# Substitutions in a minibinder against a 3'-5' exonuclease

The target was a 3'-5' exonuclease from Pistricoccus aurantiacus, possibly a single domain of it, and the starting design was a helical minibinder of 63 residues. All structures and binding effects here are model predictions, and experiments might show otherwise.

Target sequence: MFKTWRRIVDRRRQSDGYYGWLFNPYTGNELVAIDCETTGPDPRSAELVAIGAIKLRDARLLVSDALELRLTPPASLAGNSIRFHGLRRIDLENGIERRDALQHFLEFVGNRPLVSWGIDFDLMILNRYLRAEFDFELPNARLDVAKRYAQRQRCAYSPPEPAPCFKAACRSLDIPLIQRSPLGNAMGAGLLHLRLAREDRSPSLARLAAPTHKVSSKEFLS

Starting design: MSEEELEEILEELEKWRKVLEEFGIDISPIKDKREKVKKFFERHGKPFDAAFLALLAEFEEEE

Structure prediction before any mutation:
Amino acid sequence: MFKTWRRIVDRRRQSDGYYGWLFNPYTGNELVAIDCETTGPDPRSAELVAIGAIKLRDARLLVSDALELRLTPPASLAGNSIRFHGLRRIDLENGIERRDALQHFLEFVGNRPLVSWGIDFDLMILNRYLRAEFDFELPNARLDVAKRYAQRQRCAYSPPEPAPCFKAACRSLDIPLIQRSPLGNAMGAGLLHLRLAREDRSPSLARLAAPTHKVSSKEFLS
Amino acid sequence: MSEEELEEILEELEKWRKVLEEFGIDISPIKDKREKVKKFFERHGKPFDAAFLALLAEFEEEE
């Protein structure tokens, strides 16, 4: 509810601006899988270190259409950055400024739907930065692979006690992980999405491989 | 790079082969091109995932 209201306000503010087109409905057949590397687990205070993104079209991963951005760490990183002065200076000069990184990201994703493992965490951090730099939040549709996977697991009579783990989900669905990096994680999240979407379209395959009950994928559409 | 590092890369590529073919990318020829893989990853250096994606993009080309 509040998100829809914010989107209406942002759309009006941006209608004549450079980014007004982001608020147009997406009518294509692409998705963008994303992942963010951050300094901590609280999205209200964590700082963005890197972004990985890769496009999907229909049921295909577009490996030549990928993005990896590494940001210059902000001066407000915990006091540990002062203690690593020499190494941190080298790392800072290898990154790009926050506003420029966000511009590259916006141009790469466009108004395409976004998919991630736990996408609300990523978007809370990105939107904090976007509000500061551009005065809007991302209007893109979002798909959360972690929520979809959790629904699939709830078909079991004895659901697991801990929250689903990205690595375990990839293992369960035979999705390899190359490295624990933003781009590798974005790729893994994208492939998880494609595999789960395939299960929804092929109930007989899902019956052979899945637990007793199936989970509806209707929530991925909104 | 060491032979152990190359073997790890080749094993990881084989894990990806089946998944990638399902989603439209055939890397079957790569297992016969061990030296090409070694030279490619040495040329691109770290990080592994960026070099891997660049290699896969060569296979995604119109062939």

The binder's first helix laid Trp16, Val19 and Phe23 on a hydrophobic target surface including Pro176, Ile178, Met187, Leu191 and Leu194, while its Glu22 formed salt bridges with target Arg195 and Arg198. From the third helix, Phe52 met target Ile178, Leu53 met target Leu183 and Met187, and Asp49 hydrogen-bonded to target Ser181. Binder Ile25, Ala57 and Glu60 lay along the target loop around Val63 and Ser64.

Each trial made substitutions in the best binder so far, called the parent sequence, and was compared with it.

## Trial 1: p.Val19Ile + p.Phe48Leu

Binder Val19 rested on target Pro176 and Leu191, while Phe48, in the third helix, made no consistent target contact. For this variant, predicted affinity declined. It could not be placed reliably on the target, and either substitution could have been responsible.

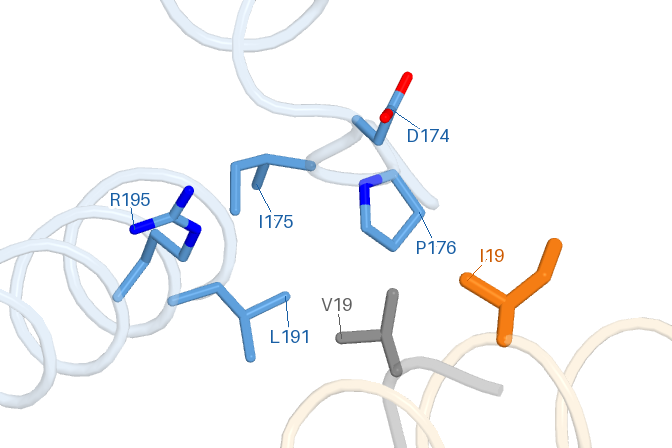
Close-up of p.Val19Ile near target Pro176 and Leu191, with the old side chain gray, the new one orange and target residues blue. The close-ups each come from a single predicted structure, whose polar contacts are dashed; the text counts only contacts that most of the models share.

## Trial 2: p.Phe23Thr + p.Phe48Met

Binder Phe23 lay against target Leu191 and Leu194, and Phe48 had no regular target partner. Once these substitutions were introduced, the design became a weaker predicted binder, with an uncertain pose. Small, polar threonine would cover leucines poorly, though its effect was not isolated.

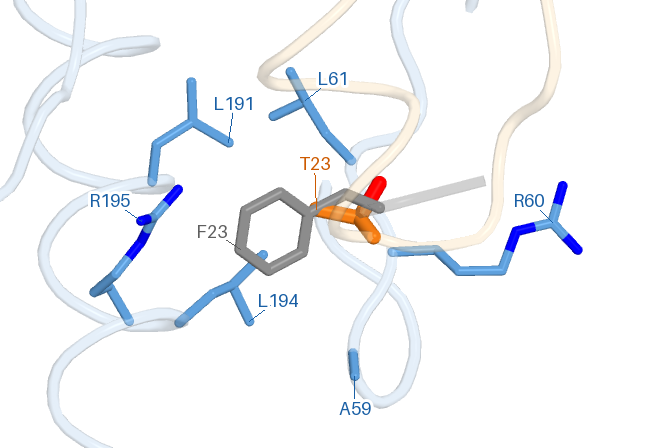
p.Phe23Thr near target Leu191 and Leu194, with the variant overlaid on the earlier pose.

## Trial 3: p.Phe48Ile

Here binder Phe48, which did not consistently touch the target, was changed alone. The computed verdict was detrimental, and no dependable pose emerged. Since leucine, methionine and isoleucine all appeared in poorer variants, the aromatic ring may have supported the binder's own shape.

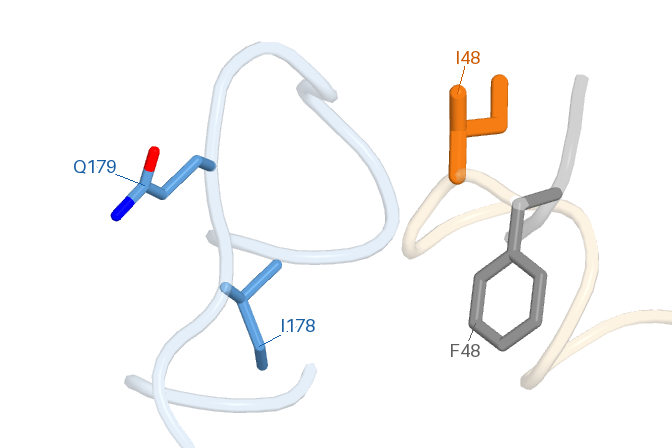
p.Phe48Ile beside target Ile178 and Gln179.

## Trial 4: p.Glu22Trp

Binder Glu22 paired with target Arg195 and Arg198. The variant gave a predicted affinity loss, and its placement was unresolved. Tryptophan can stack against arginine but cannot balance its charge, so the missing salt bridges were a plausible cause.

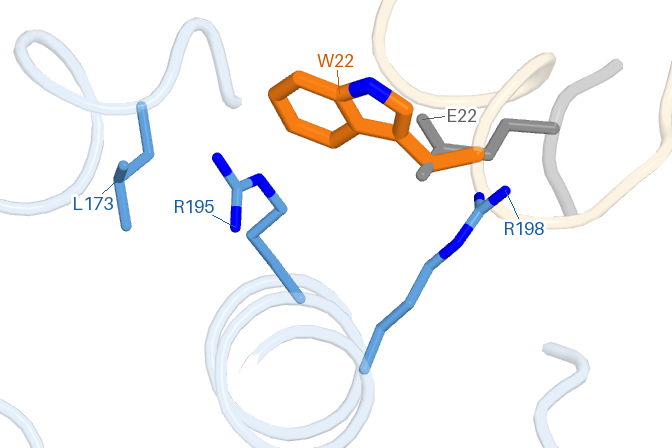
p.Glu22Trp beside target Arg195 and Arg198.

## Trial 5: p.Phe23Leu + p.Ile25Asp

Binder Phe23 covered target Leu191 and Leu194, and Ile25, in the following loop, touched target Val63. Incorporating the pair was predicted to reduce affinity and left no trustworthy pose. Losing the ring or putting a charge near valine might each have been costly. The starting design remained the parent sequence.

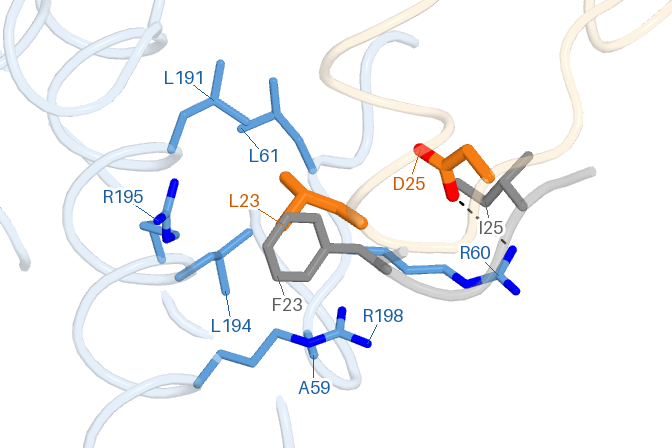
p.Phe23Leu + p.Ile25Asp near target Arg60, Leu61, Leu191 and Leu194.

## Trial 6: p.Ile25Asn + p.Glu61Arg

Binder Ile25 leaned on target Val63, whereas Glu61, in the binder's tail, had no stable target contact. With these substitutions, the binder was predicted to hold the target much more firmly, and both were carried forward.

Asn25 lay against target Arg60 and hydrogen-bonded to the backbone of target Leu61; binder Arg61 found no partner. Binder Leu20 gained target Leu61 and Val63, and Asp49 gained target Gly184, although Phe23 left target Leu191 and Glu60 lost its bond to the target's Ser64 backbone. The new amide may have anchored the loop, but neither substitution was tested alone.

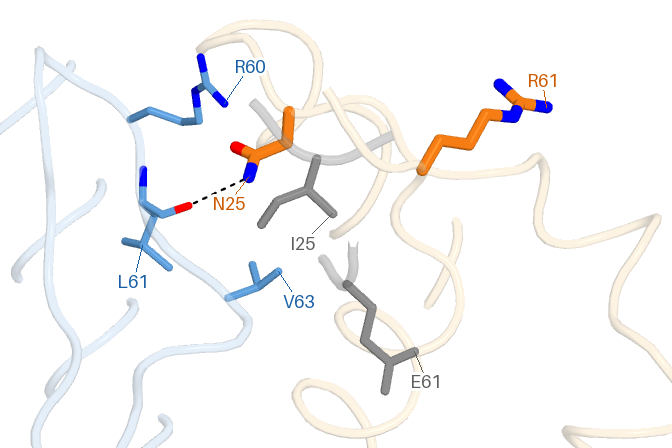
p.Ile25Asn + p.Glu61Arg with target Arg60, Leu61 and Val63, the old binder overlaid on the new pose.

## Trial 7: p.Phe23Tyr

Binder Phe23 now rested on target Leu194, Arg195 and Arg198. For the tyrosine variant, predicted affinity declined sharply.

Tyr23 kept those neighbors, reached target Leu191 and made a main-chain hydrogen bond with target Leu61. However, binder Leu20 lost target Leu61, Asn25 lost target Arg60, and Glu22 lost its salt bridge to target Arg195. Accommodating the hydroxyl probably disturbed the surrounding interface.

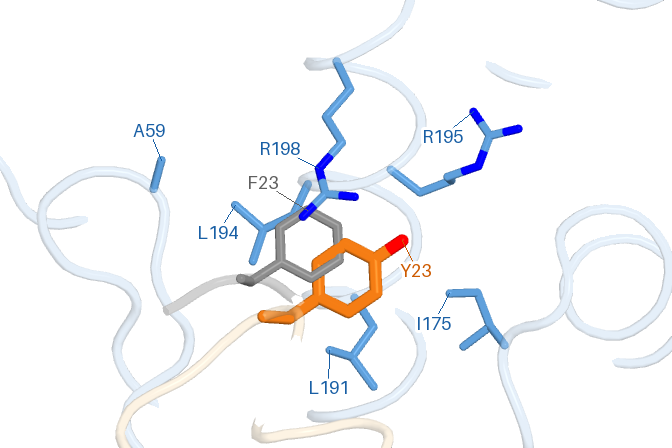
p.Phe23Tyr among target Leu191, Leu194, Arg195 and Arg198.

## Trial 8: p.Gly24Glu

Binder Gly24, in the loop after the first helix, only grazed target Arg60. Once glutamate was introduced, the design became a far weaker predicted binder that could not be positioned reliably. Glycine permits backbone angles that other residues resist, and this turn may have needed them.

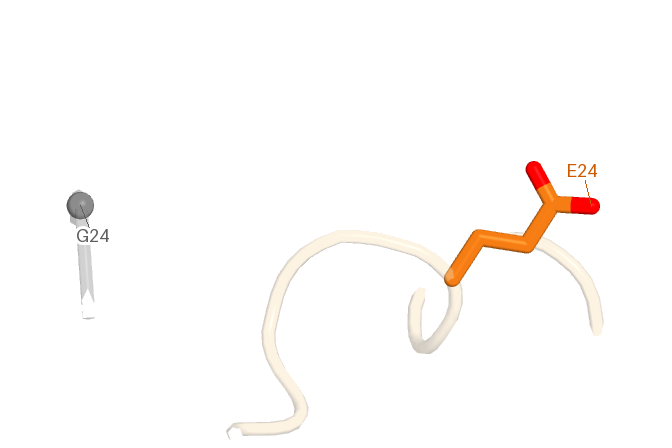
p.Gly24Glu overlaid on the earlier pose, with no target residue close enough to draw.

## Trial 9: p.Glu62Lys

Binder Glu62 sat in the tail without a lasting target contact. The computed verdict on lysine was beneficial, and it joined the parent sequence. Lys62 had no lasting contact either, so the contacts did not explain the gain. Easing charge repulsion within the acidic tail was one possibility.

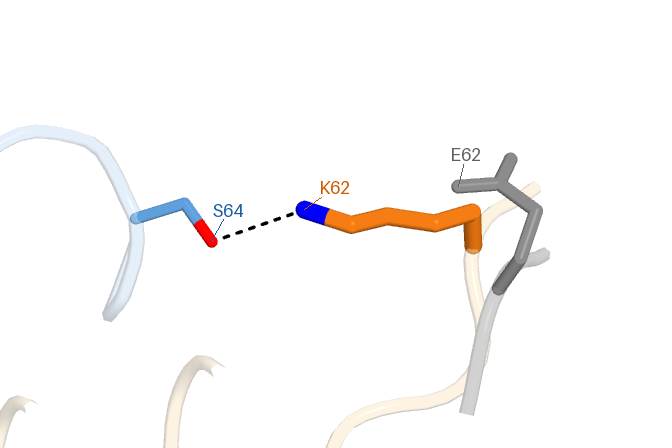
p.Glu62Lys near target Ser64.

## Trial 10: p.Asn25Gln

Binder Asn25 touched target Arg60 and bonded to the target's Leu61 backbone. Glutamine brought a large predicted affinity loss. Gln25 kept the hydrogen bond but not the Arg60 contact, and binder Glu60 came off target Val63. With the amide unchanged, the extra length apparently spoiled the fit.

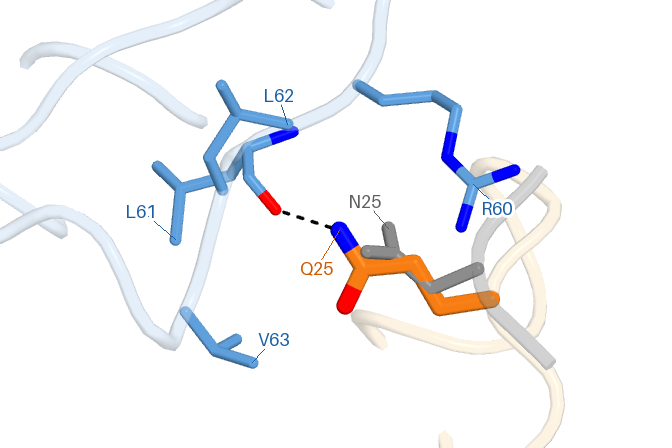
p.Asn25Gln beside target Arg60, Leu61 and Val63.

## Trial 11: p.Trp16Met

Binder Trp16 spanned target Pro176, Ile178, Met187 and Leu191. Incorporating methionine was predicted to leave affinity about the same, and the parent sequence kept tryptophan. Met16 retained all but Leu191, while binder Leu20 picked up target Met187. A flexible hydrophobic chain seemed able to do much of the ring's work.

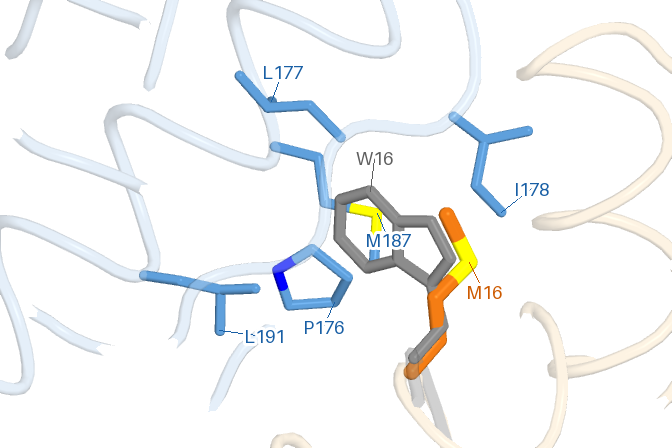
p.Trp16Met against target Pro176, Ile178, Met187 and Leu191.

## Trial 12: p.Glu12Lys + p.Lys15Tyr

In the binder's first helix, Glu12 lay on target Ile178 and Lys15 brushed target Pro176. With this pair, the modelled binder held the target less firmly. Lys12 still met Ile178 and Tyr15 settled on target Asp174 and Pro176, but binder Glu60 lost target Val63. These contacts gave no clear explanation.

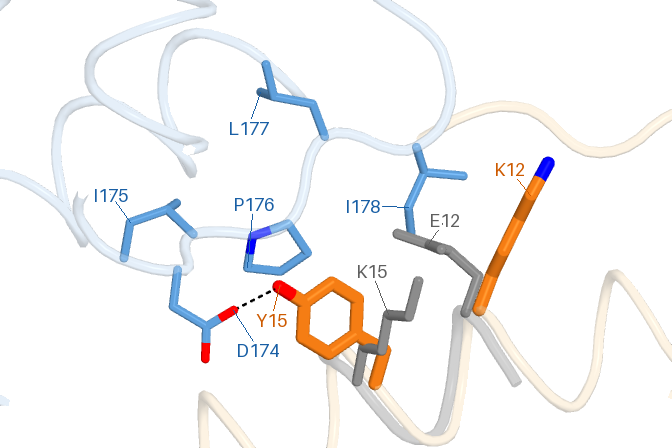
p.Glu12Lys + p.Lys15Tyr along target Asp174, Pro176 and Ile178.

## Trial 13: p.Leu20His + p.Phe40Leu

Binder Leu20 nestled against target Leu61 and Val63, while Phe40, in the second helix, had no regular target contact. For this variant, predicted affinity fell steeply and the pose was uncertain. Polar histidine may have suited that greasy patch poorly, or the smaller residue at 40 may have loosened the binder's fold.

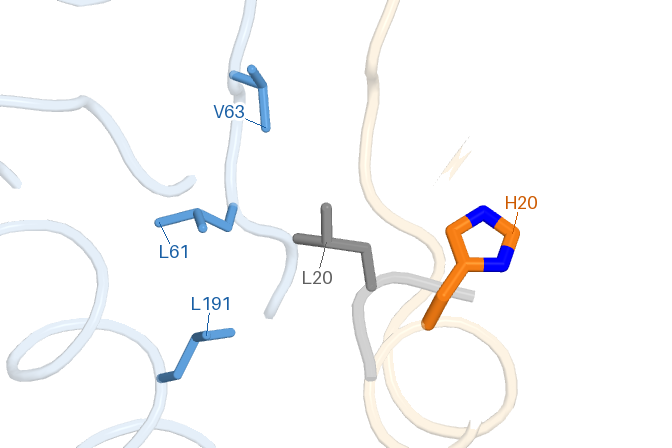
p.Leu20His near target Leu61, Val63 and Leu191.

## Trial 14: p.Glu60Tyr

Binder Glu60, just beyond the third helix, rested on target Val63. Once tyrosine was introduced, the design became a much weaker predicted binder.

Tyr60 touched target Val63 and Ser64, but the whole binder shifted. Although its Phe23 gained target Leu61 and Leu191, its Glu12, Leu20 and Asn25 lost target Ile178, Leu61 and Arg60, respectively. The bulky ring probably pushed it into a poorer position.

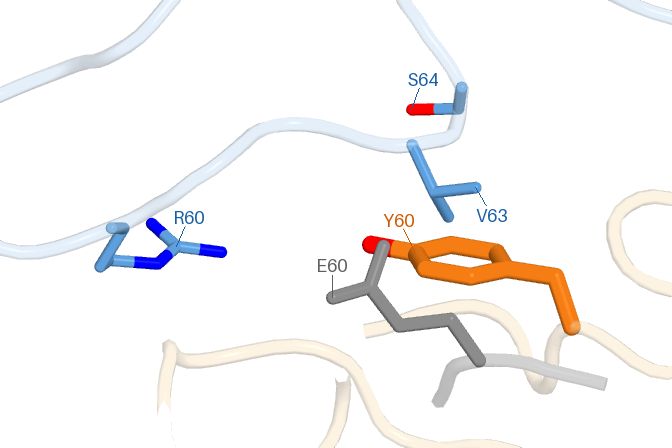
p.Glu60Tyr beside target Arg60, Val63 and Ser64.

## Trial 15: p.Glu12Asn + p.Ile27Phe

Binder Glu12 contacted target Ile178, and the binder's loop residue Ile27 had no consistent target partner. The computed verdict was strongly detrimental.

Asn12 traded Ile178 for a hydrogen bond to the target's Leu177 backbone, and Phe27 remained unengaged. Binder Glu60 gained polar links to target Arg60 and Ser64, while Asp49 lost target Gly184. Reduced cover of Ile178 or crowding inside the binder could have outweighed the new bonds.

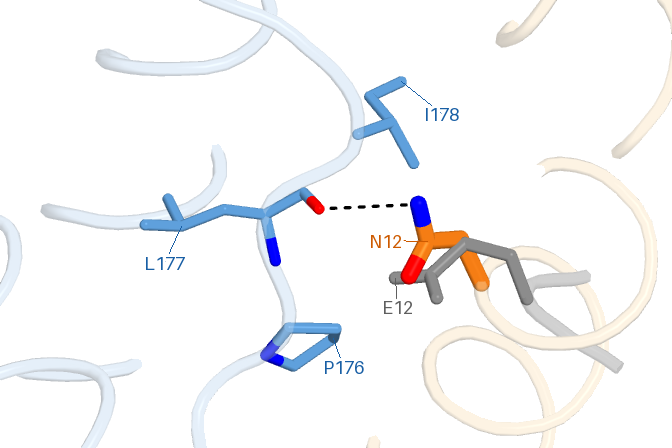
p.Glu12Asn near target Pro176, Leu177 and Ile178.

## Trial 16: p.Glu12Leu + p.Asp49Ala

Binder Glu12 lay on target Ile178. Binder Asp49 hydrogen-bonded to target Ser181 and the Gln179 backbone, and also touched target Gly184. The variant gave a predicted affinity gain and became the parent sequence.

Leu12 kept Ile178, and Ala49 exchanged the polar contacts for target Leu183. Binder Trp16 gained a hydrogen bond to the target's Pro176 backbone, and Phe48 reached target Ile178 and Gln179. Replacing carboxylates, which are costly to strip of water, may have allowed closer hydrophobic packing, though the individual contributions were not separated.

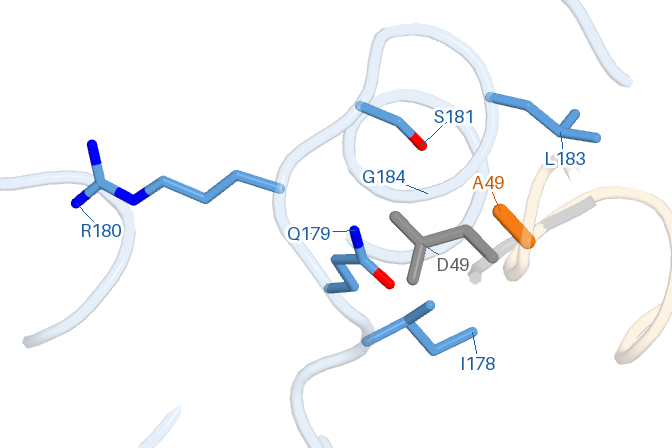
p.Asp49Ala near target Gln179, Ser181, Leu183 and Gly184.

## Trial 17: p.Leu56Ser + p.Glu63Ala

Binder Leu56, in the third helix, pressed on target Val63, while the binder's terminal Glu63 had no stable target contact. Incorporating the pair was predicted to reduce affinity greatly. Ser56 no longer engaged the target, binder Ala57 also lost Val63, and binder Ala63 only skimmed target Arg60. Uncovering the valine was a likely cause, though not an isolated one.

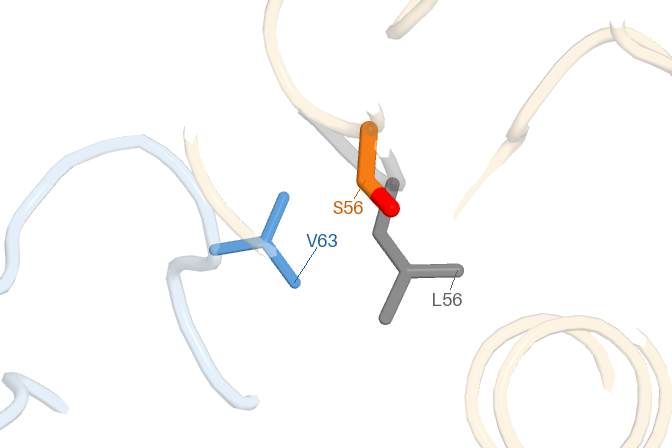
p.Leu56Ser beside target Val63.

## The resulting design

The best design came from trial 16 and carried p.Glu12Leu + p.Ile25Asn + p.Asp49Ala + p.Glu61Arg + p.Glu62Lys. It was predicted to bind far better than the start, and its interface was modelled with confidence.

Final design: MSEEELEEILELLEKWRKVLEEFGNDISPIKDKREKVKKFFERHGKPFAAAFLALLAEFERKE

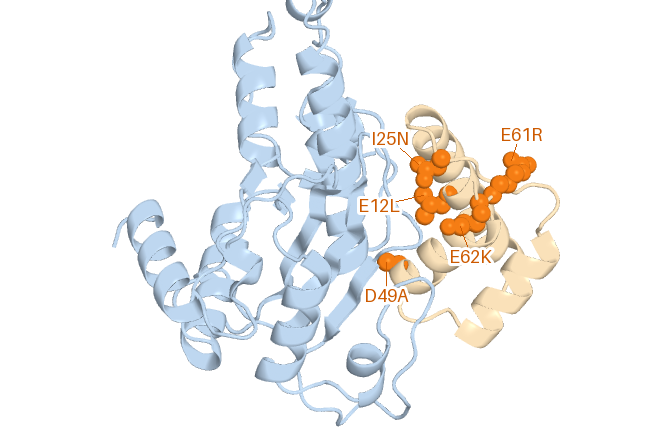
The whole final complex, with the target pale blue, the binder pale orange and side chains that differ from the start as orange spheres.

## What this target wants from a binder

The predictions favored hydrophobic cover of the target's Pro176, Ile178, Leu183, Met187 and Leu191, supplied by binder Leu12, Trp16, Val19, Phe48, Ala49, Phe52 and Leu53. Methionine was tolerated at 16, whereas phenylalanine was preferred at 48. Leu12 and Ala49 were supported only as a pair. Around target Leu61 and Val63, binder Leu20 and Leu56 appeared worth keeping nonpolar, although each was changed only alongside another position.

Near target Arg195 and Arg198, the predictions favored acidic Glu22 and an unmodified Phe23 ring on the binder, followed by Gly24 and the short amide of Asn25 reaching the target's Leu61 backbone. Lysine was preferred to glutamate at binder position 62, while Arg61 was supported only together with Asn25.

The predictions argued against a hydroxyl on the binder's ring at 23, glutamate at 24, a longer amide at 25, and bulky aromatics at 22 or 60. New local contacts were a poor guide when established ones were lost elsewhere.